# Nanobody edits against a DUF2513 domain-containing protein

The target was a DUF2513 domain-containing protein from Enterobacteriaceae.

Target sequence: MKRDMDLLRRMVLCLQDNSRRRPLTALDGVDQRLFNYHALLLVQANIAVGTVEPIQAGIPMKALLFELTWEGQDFADSIRNDTVWEKAKQNVIKPVAGWSFSILKDYLKAELTKYLPPL

Starting nanobody, numbered sequentially along the chain: QVQLQESGGGLVQAGGSLRLSCAASGTTISNRGMGWYRQAPGKEREFVATIVNGRYIDYADSVKGRFTISRDNAKNTVYLQMNSLKPEDTAVYYCAVFPIYTAGGGPLPSYWGQGTQVTVSS

Predicted complex (target, then binder):
């Protein structure tokens, strides 16, 4: 099962916007197995706090995402801007063979520096 | 050493009720996730209900409104009250204890009980 980075972005931003602090367990229009797999990725990457249980096929039987970690809040902030996100997809995710999450985070940080006030 | 002992299974007629218990030893459940899962013959194990650290309770759609998960931290025990049972609920029911992932967490081991048989006759 491949990582869907647009799905991960939706999940992360949904967690950031969750003022009621109810666990995120599903998204409308998203297959539950796909959601559970991506929830596992978020907790493994230390982006979200939650619970996941693997099933016999390696996909979680149940996933609950409670909140973002400190690093998860930074990631959410960095991907919230649609222009920055589209650039990350075009310049890192799509063209770079063997890209990593670390490379993506470095790219996002550099792009966001363009929005800082002049010194 | 962590051990989970399920009890309360058995044979019941459709429309009946059962209450499953899962007593934990070797760990405290107060700061952990607990869940019930089931496996029918020839099928994969599936999620039934979860209770996480007093913050959250959830159920599979197929059991919502009929099943209730609860826990008693003083007895280190989680329960599953099963009402309006159907033949489709026939399965081995497993209790599980799992850690809550926090900052810096990788996959952590879960502990499973041995299971208790629930059989619902038509």
């Amino acid at each position: 099962m491949k990582r869907d980075m647009d799905l991960l972005r939706r999940m992360v931003l949904c967690l950031q916007d969750n003022s009621r602090r109810r666990p995120l367990t599903a998204l409308d229009g998203v297959d539950q197995r796909l959601f559970n797999y991506h929830a596992l990725l978020l907790v493994q990457a230390n982006i979200a706090v939650g619970t996941v249980e693997p099933i016999q096929a390696g996909i979680p039987m149940k996933a609950l995402l409670f909140e973002l970690t400190w690093e998860g809040q930074d990631f959410a902030d960095s991907i919230r801007n649609d222009t920055v996100w589209e650039k990350a997809k075009q310049n890192v995710i799509k063209p770079v063979a063997g890209w990593s999450f670390s490379i993506l985070k470095d790219y996002l940080k550099a792009e966001l520096t363009k929005y800082l006030p002049p010194l | 050493q962590v051990q989970l002992q399920e009890s309360g299974g058995g044979l019941v007629q459709a429309g009946g009720s059962l209450r499953l218990s899962c007593a934990a030893s070797g760990t405290t459940i107060s700061n952990r996730g607990m869940g019930w899962y089931r496996q029918a013959p020839g099928k994969e194990r599936e999620f039934v209900a979860t209770i996480v650290n007093g913050r959250y309770i959830d159920y599979a759609d197929s059991v919502k409104g009929r099943f209730t998960i609860s826990r008693d931290n003083a007895k280190n025990t989680v329960y599953l009250q099963m009402n309006s049972l159907k033949p489709e609920d026939t399965a081995v029911y497993y209790c599980a204890v799992f850690p809550i992932y926090t900052a810096g967490g990788g996959p952590l081991p879960s502990y499973w009980g041995q299971g208790t048989q629930v059989t619902v006759s038509s």

All structures and outcomes reported here were computed, and none came from measurement.

## 1. Ile100 to Phe

Changing Ile100 to Phe, in the binder's CDR3 loop, was predicted to diminish binding relative to the starting design, which served as the baseline. The edit replaced a branched aliphatic side chain with a larger aromatic ring. Neither design could be placed reliably on the target, so no contact could be tied to the loss.

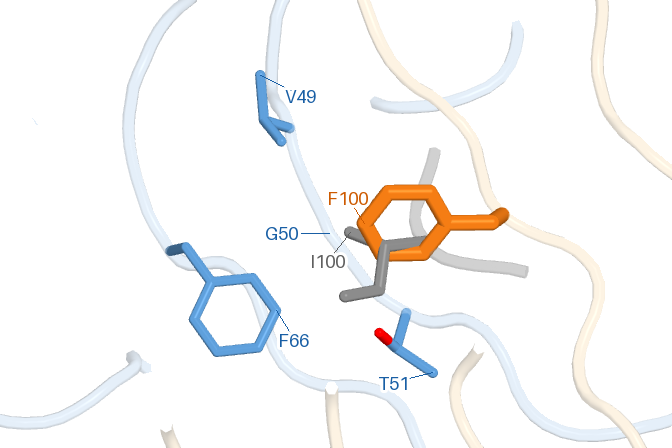
Ile100 to Phe with target Val49, Gly50, Thr51 and Phe66, showing the old side chain in gray, the new one in orange and target residues in blue. Each close-up shows one of several predicted models, with close polar atoms joined by dashes; the text follows the consensus of the predictions, so the two can differ.

## 2. Ile100 to Thr

With Ile100 changed to Thr, computed binding went down. Threonine kept the branching of isoleucine but was smaller and more polar, and the binding geometry remained uncertain. Since Phe had also lost ground, this position may have suited an aliphatic side chain of intermediate size.

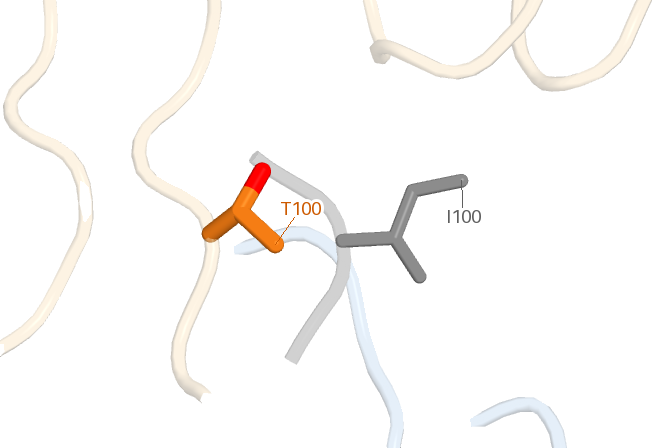
Ile100 to Thr, with the old binder laid onto the new pose and no target residue near enough to draw.

## 3. Phe98 to Ser, Ile100 to Val, Tyr101 to Ile and Ser110 to Lys

Four CDR3 edits, Phe98 to Ser, Ile100 to Val, Tyr101 to Ile and Ser110 to Lys, were together predicted to be damaging. They removed two aromatic rings, shortened an aliphatic side chain and added a positive charge. No dependable model of the complex emerged, and their effects could not be separated.

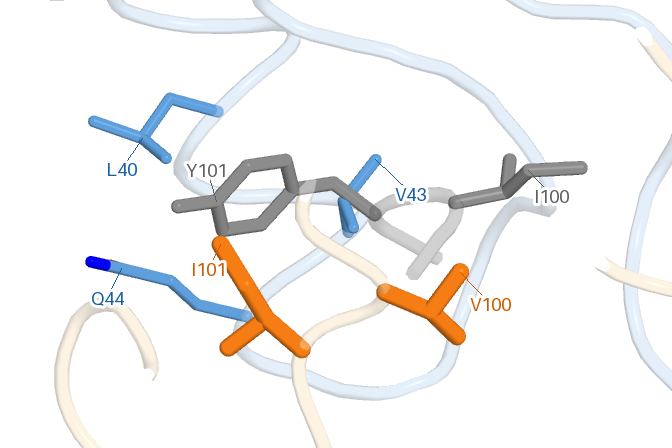
Tyr101 to Ile and Ile100 to Val with target Leu40, Val43 and Gln44, the old binder overlaid on the new pose.

## 4. Asp58 to Tyr, Tyr101 to Asn, Thr102 to Ser and Gly104 to Ala

Combining Asp58 to Tyr in CDR2 with Tyr101 to Asn, Thr102 to Ser and Gly104 to Ala in CDR3 lowered computed binding. The mutant lost a negative charge in one loop, and an aromatic ring and a flexible glycine in the other. Its position on the target was unresolved, leaving the cause unknown.

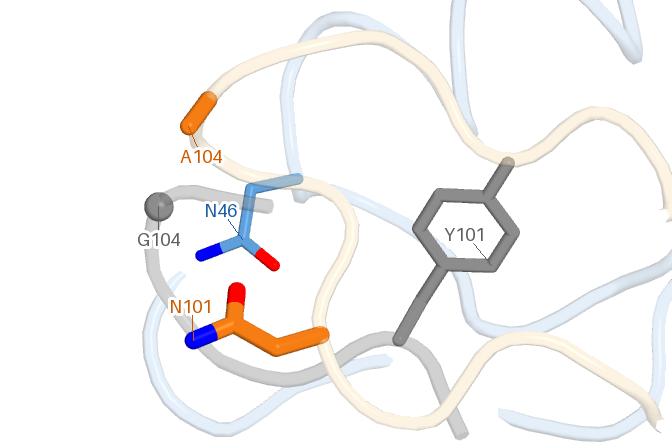
Tyr101 to Asn and Gly104 to Ala with target Asn46, the old binder overlaid on the new pose.

## 5. Val52 to Ile

Val52 to Ile, in CDR2, was predicted to diminish binding. The edit added only one carbon to a branched hydrophobic side chain. Room may have been limited there, although there were no trustworthy contacts against which to check this.

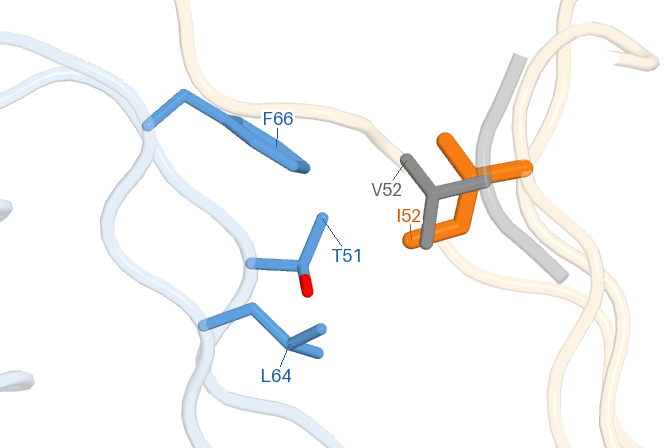
Val52 to Ile with target Thr51, Leu64 and Phe66.

## 6. Tyr101 to Trp

Computed binding fell when Tyr101 was changed to Trp. The larger indole ring offered more hydrophobic surface at this CDR3 position, yet the mutant settled into no clear binding mode. Extra aromatic bulk alone did not help here.

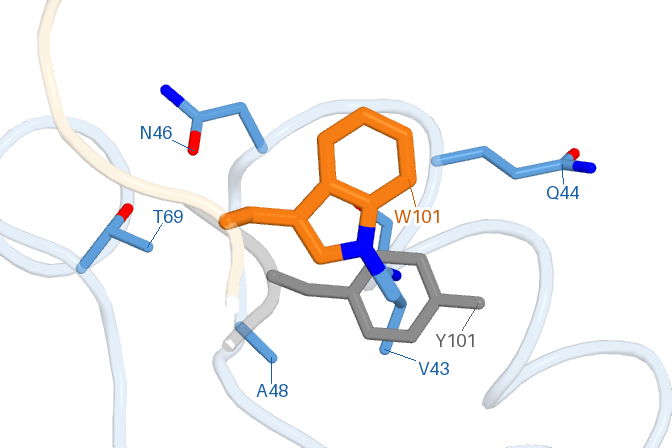
Tyr101 to Trp with target Val43, Gln44, Asn46, Ala48 and Thr69, the old binder overlaid on the new pose.

## 7. Val52 to Pro, Arg55 to Lys, Tyr56 to Lys and Gly105 to Ala

A mutant carrying Val52 to Pro, Arg55 to Lys and Tyr56 to Lys in CDR2, plus Gly105 to Ala in CDR3, was predicted to bind more weakly. Proline and alanine restricted backbone freedom, while Lys56 put a charge in place of a ring. With the interface still undefined, no single edit could be blamed.

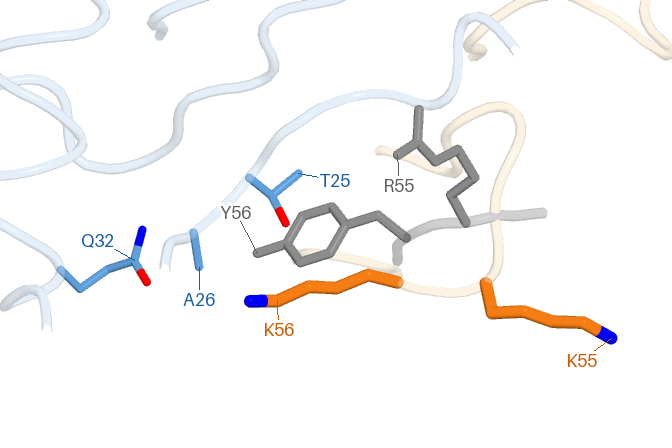
Arg55 to Lys and Tyr56 to Lys with target Thr25, Ala26 and Gln32, the old binder overlaid on the new pose.

## 8. Ala103 to Val

Ala103 to Val was predicted to be tolerated, with computed binding essentially unchanged. The somewhat larger hydrophobic side chain in CDR3 did nothing to clarify how the nanobody met the target. The edit was not carried forward.

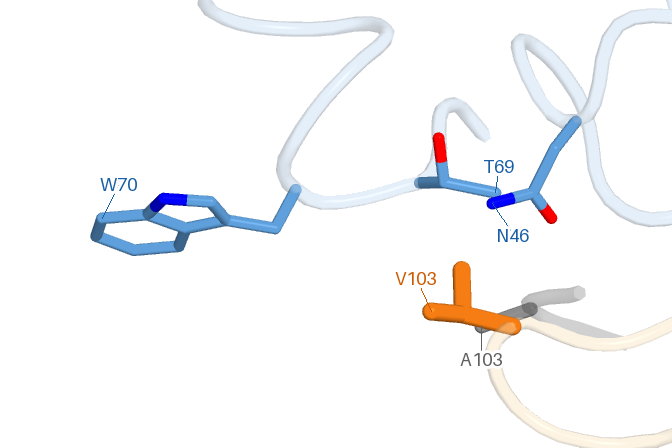
Ala103 to Val with target Asn46, Thr69 and Trp70.

## 9. Tyr56 to Asn

Changing Tyr56 to Asn sent computed binding down. A small polar amide replaced a broad aromatic face in CDR2. The loss of packing surface may have mattered, but neither model was reliable enough to show it.

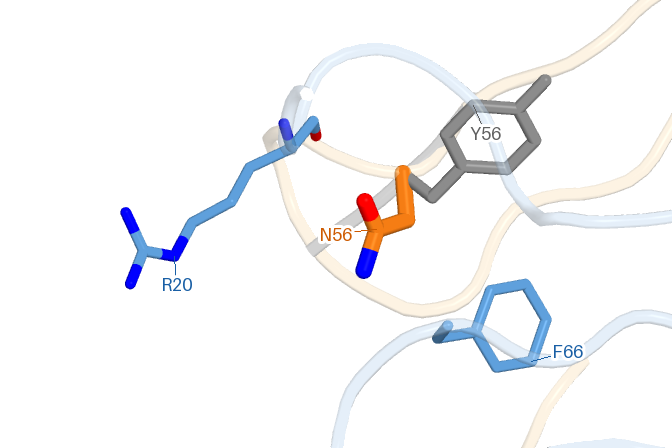
Tyr56 to Asn with target Arg20 and Phe66, the old binder overlaid on the new pose.

## 10. Asp58 to Tyr

Asp58 to Tyr, now made alone, was predicted to be damaging. It exchanged a short acidic side chain for a bulky neutral one. Either charge or size could have been responsible, as the uncertain placement revealed no partner on the target.

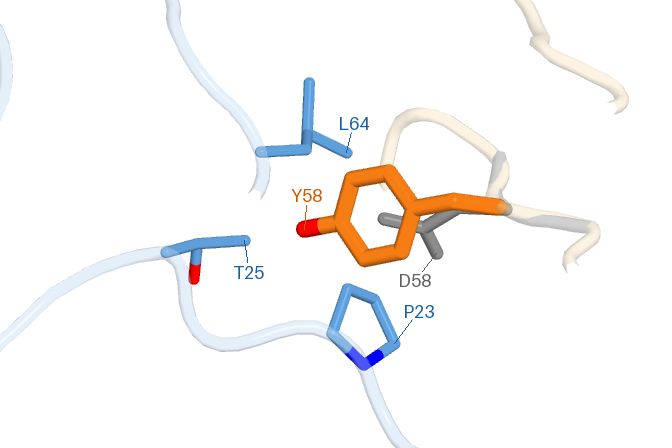
Asp58 to Tyr with target Pro23, Thr25 and Leu64, the old binder overlaid on the new pose.

## 11. Thr50 to Pro, Ile100 to Val, Tyr101 to His and Ala103 to Gly

Thr50 to Pro in CDR2, together with Ile100 to Val, Tyr101 to His and Ala103 to Gly in CDR3, diminished predicted binding. All three CDR3 residues became smaller, and proline removed a backbone hydrogen-bond donor. The complex remained poorly defined, and the result applied only to the combination.

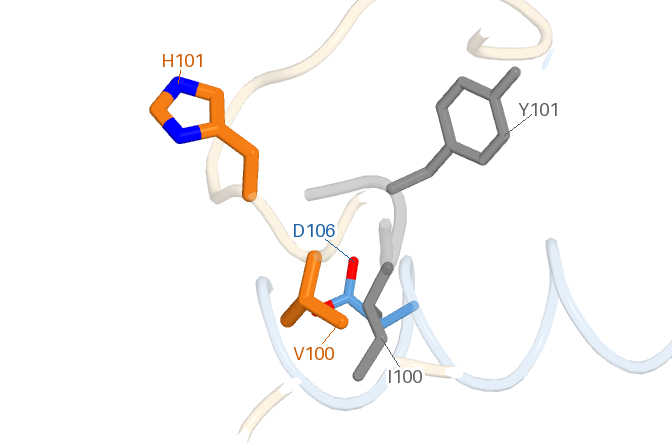
Tyr101 to His and Ile100 to Val with target Asp106, the old binder overlaid on the new pose.

## 12. Tyr56 to Thr

After Tyr56 was changed to Thr, computed binding declined. Threonine retained a hydroxyl group but lacked the ring. Although no contacts could be assigned, the matching result with Asn suggested that small polar residues were poor substitutes at this position.

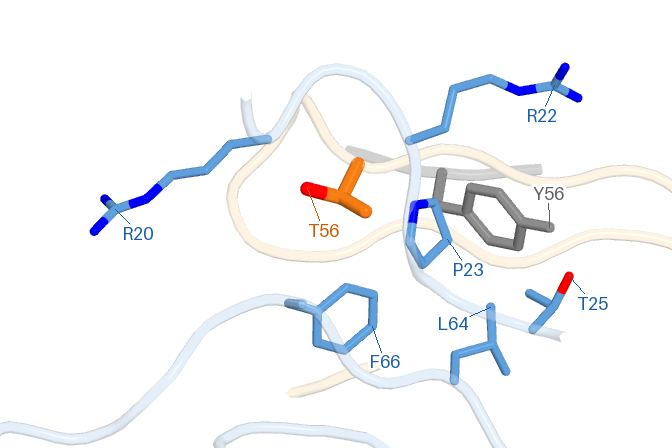
Tyr56 to Thr with target Arg20, Arg22, Pro23, Thr25, Leu64 and Phe66.

## 13. Asp58 to Asn

Asp58 to Asn was predicted to diminish binding. The mutant again lacked a credible placement, but this edit removed the charge while nearly preserving shape. Taken with the Tyr result, it suggested that the carboxylate itself was useful.

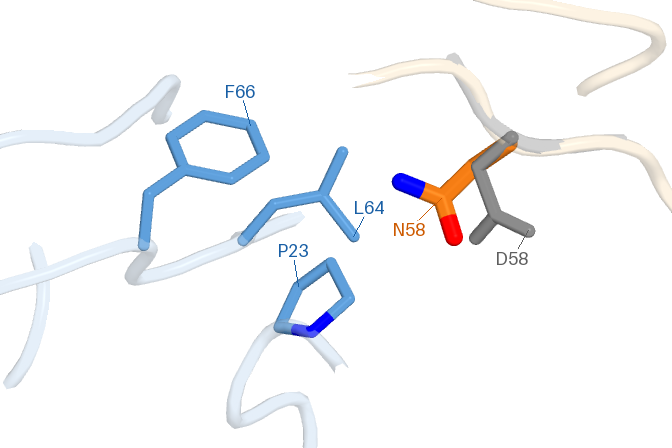
Asp58 to Asn with target Pro23, Leu64 and Phe66, the old binder overlaid on the new pose.

## 14. Tyr101 to His

Tyr101 to His, made alone, was predicted to boost binding greatly, and this mutant became the baseline. Whereas Tyr101 had no assignable contacts, His101 sat in a well-defined interface. It rested against target Val43 and Glu53 and formed a hydrogen bond to Glu53. Its backbone also formed a hydrogen bond with the backbone of target Gly50, in a strand.

The compact imidazole ring probably fitted between a hydrophobic helix residue and an acidic loop residue better than the larger rings of Tyr or Trp, while offering a suitably placed hydrogen-bond donor. The same edit had been present in mutant 11, where one or more of its companions apparently masked the benefit.

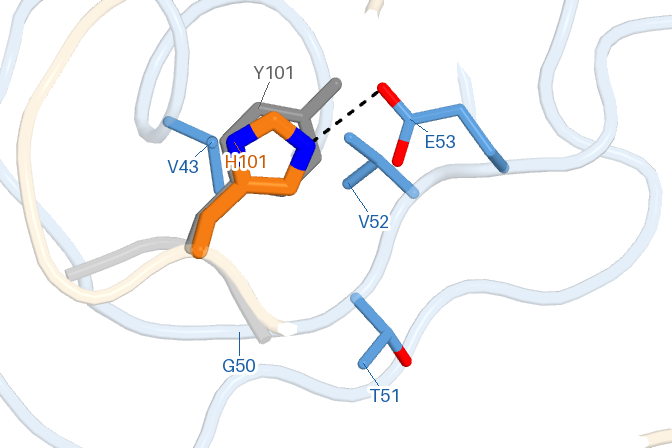
Tyr101 to His with target Val43, Gly50, Thr51, Val52 and Glu53.

## 15. Tyr56 to Trp, Asp58 to Asn, Phe98 to Pro and Ala103 to Gly

When Tyr56 to Trp, Asp58 to Asn, Phe98 to Pro and Ala103 to Gly were added to the His101 baseline, computed binding dropped sharply. In the baseline, Tyr56 lay against target Pro23 and Phe66, and Asp58 made a salt bridge with target Lys62. Phe98 covered target Thr51, Glu53 and Pro54, while Ala103 only grazed target Asn46.

The mutant could no longer be placed reliably. Asn could not supply the charge for the salt bridge, consistent with the earlier losses at position 58, and Pro lacked the broad surface of Phe98. Both were plausible causes, but neither was isolated here.

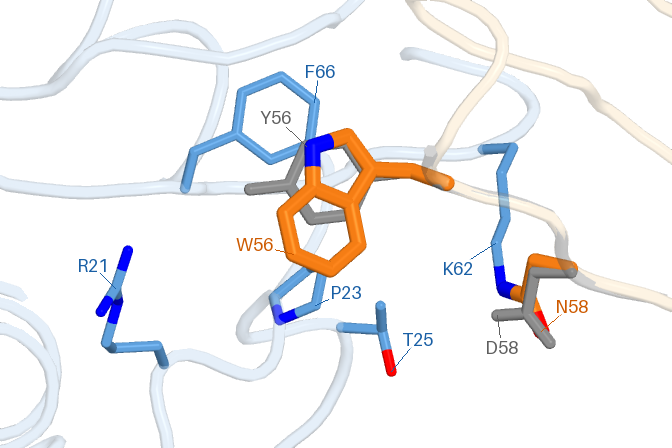
Tyr56 to Trp and Asp58 to Asn with target Arg21, Pro23, Thr25, Lys62 and Phe66, the mutant overlaid on the baseline pose.

## 16. Pro109 to Tyr

Pro109 to Tyr, late in CDR3, was predicted to be severely damaging. Neither residue made a persistent contact with the target, so the contacts did not explain the loss. Removing the backbone constraint of proline may have disturbed this version of the loop.

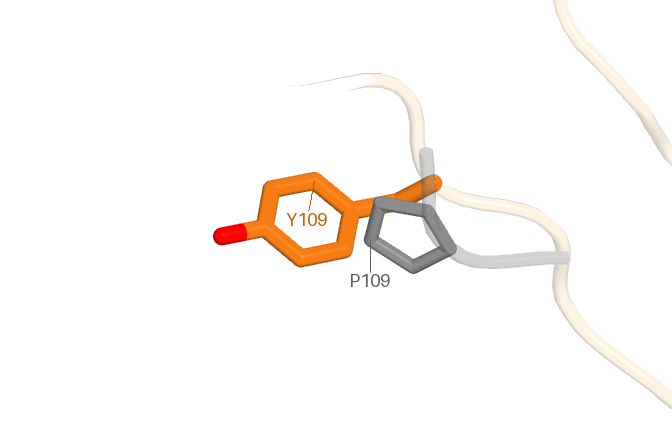
Pro109 to Tyr, with no target residue near enough to draw.

## 17. Leu108 to Phe

Computed binding went down steeply with Leu108 changed to Phe. In the baseline, the backbone of Leu108 was hydrogen-bonded to target Glu53, whereas the mutant had no well-defined binding mode. Phe could in principle make the same backbone bond, so its larger ring may have been hard to accommodate with the rest of the loop unchanged.

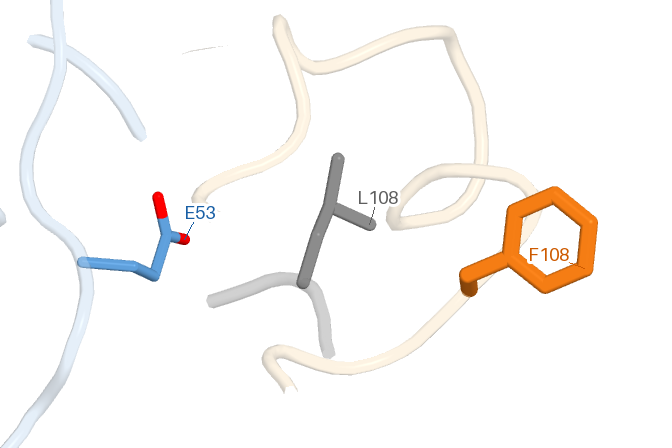
Leu108 to Phe with target Glu53, the mutant overlaid on the baseline pose.

## 18. Tyr56 to Trp, Ala103 to Gly, Leu108 to Phe and Pro109 to Tyr

Together, Tyr56 to Trp, Ala103 to Gly, Leu108 to Phe and Pro109 to Tyr were predicted to be highly advantageous over the His101 baseline, and all four were kept. Phe108 now nestled against target Leu40, Val43 and Gln44 on a helix, and against target Val52. This largely hydrophobic patch suited an aromatic ring. The backbone hydrogen bond to target Glu53 passed from residue 108 to Tyr109.

That transfer suggested a rearranged loop. Unlike proline, Tyr109 had a backbone NH to donate, which may have freed residue 108 to turn toward the helix. Such coupling would explain why each edit had been predicted to be damaging alone, although the pair was never tested without the other two edits.

In CDR2, Trp56 kept the contact with target Pro23 and met target Arg22 and Leu64 instead of Phe66. Gly103, like Ala103, brushed target Asn46, and it also lightly touched target Thr69. The gain could be credited only to the whole set.

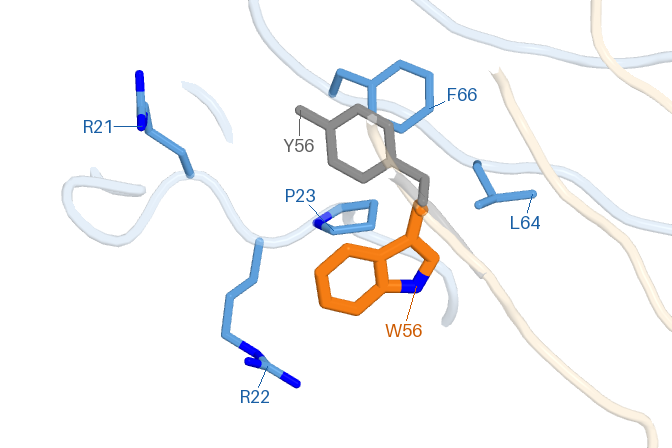
Tyr56 to Trp with target Arg21, Arg22, Pro23, Leu64 and Phe66.

## Final design and target preferences

Mutant 18 was the best design overall, with a confidently modelled interface and far stronger predicted binding than the start. It carried Trp56, His101, Gly103, Phe108 and Tyr109.

Final sequence: QVQLQESGGGLVQAGGSLRLSCAASGTTISNRGMGWYRQAPGKEREFVATIVNGRWIDYADSVKGRFTISRDNAKNTVYLQMNSLKPEDTAVYYCAVFPIHTGGGGPFYSYWGQGTQVTVSS

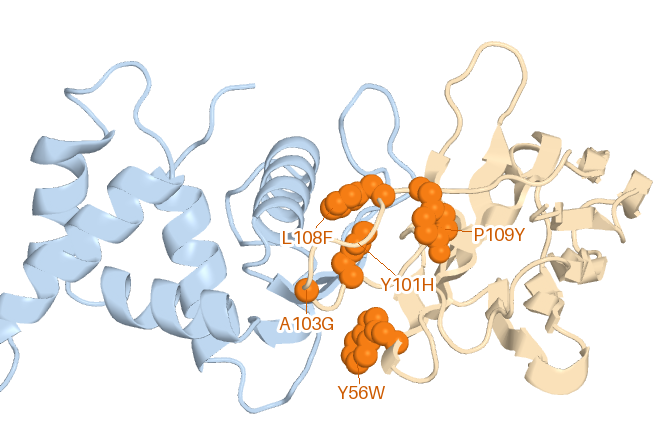
The final complex, with the target in pale blue, the binder in pale orange and side chains that differ from the start as orange spheres.

The predictions favored a CDR3 anchored around target Gly50 to Pro54 and the nearby helix. The clearest preference was for His at binder position 101, a small polar ring able to contact target Val43 and hydrogen-bond to target Glu53. Binder Phe98 and Ile100 supplied hydrophobic surface against target Thr51. Aromatic Phe108 covered the helix, but was favored only in a combination that included Tyr109.

In CDR2, the models favored a compact Val52 against target Thr51 and Phe66, an aromatic residue at 56 over target Pro23, and acidic Asp58 opposite target Lys62. The binder's framework extended the interface, with Tyr37 and Trp112 against target Pro54 and Met61, Arg45 against Met61 and Phe47 against Lys62, although these positions were never varied.

The predictions argued against neutralizing binder Asp58, placing small polar residues at 56, enlarging Val52, replacing Ile100 with Phe or Thr, using Trp at 101, or introducing Phe108 or Tyr109 alone.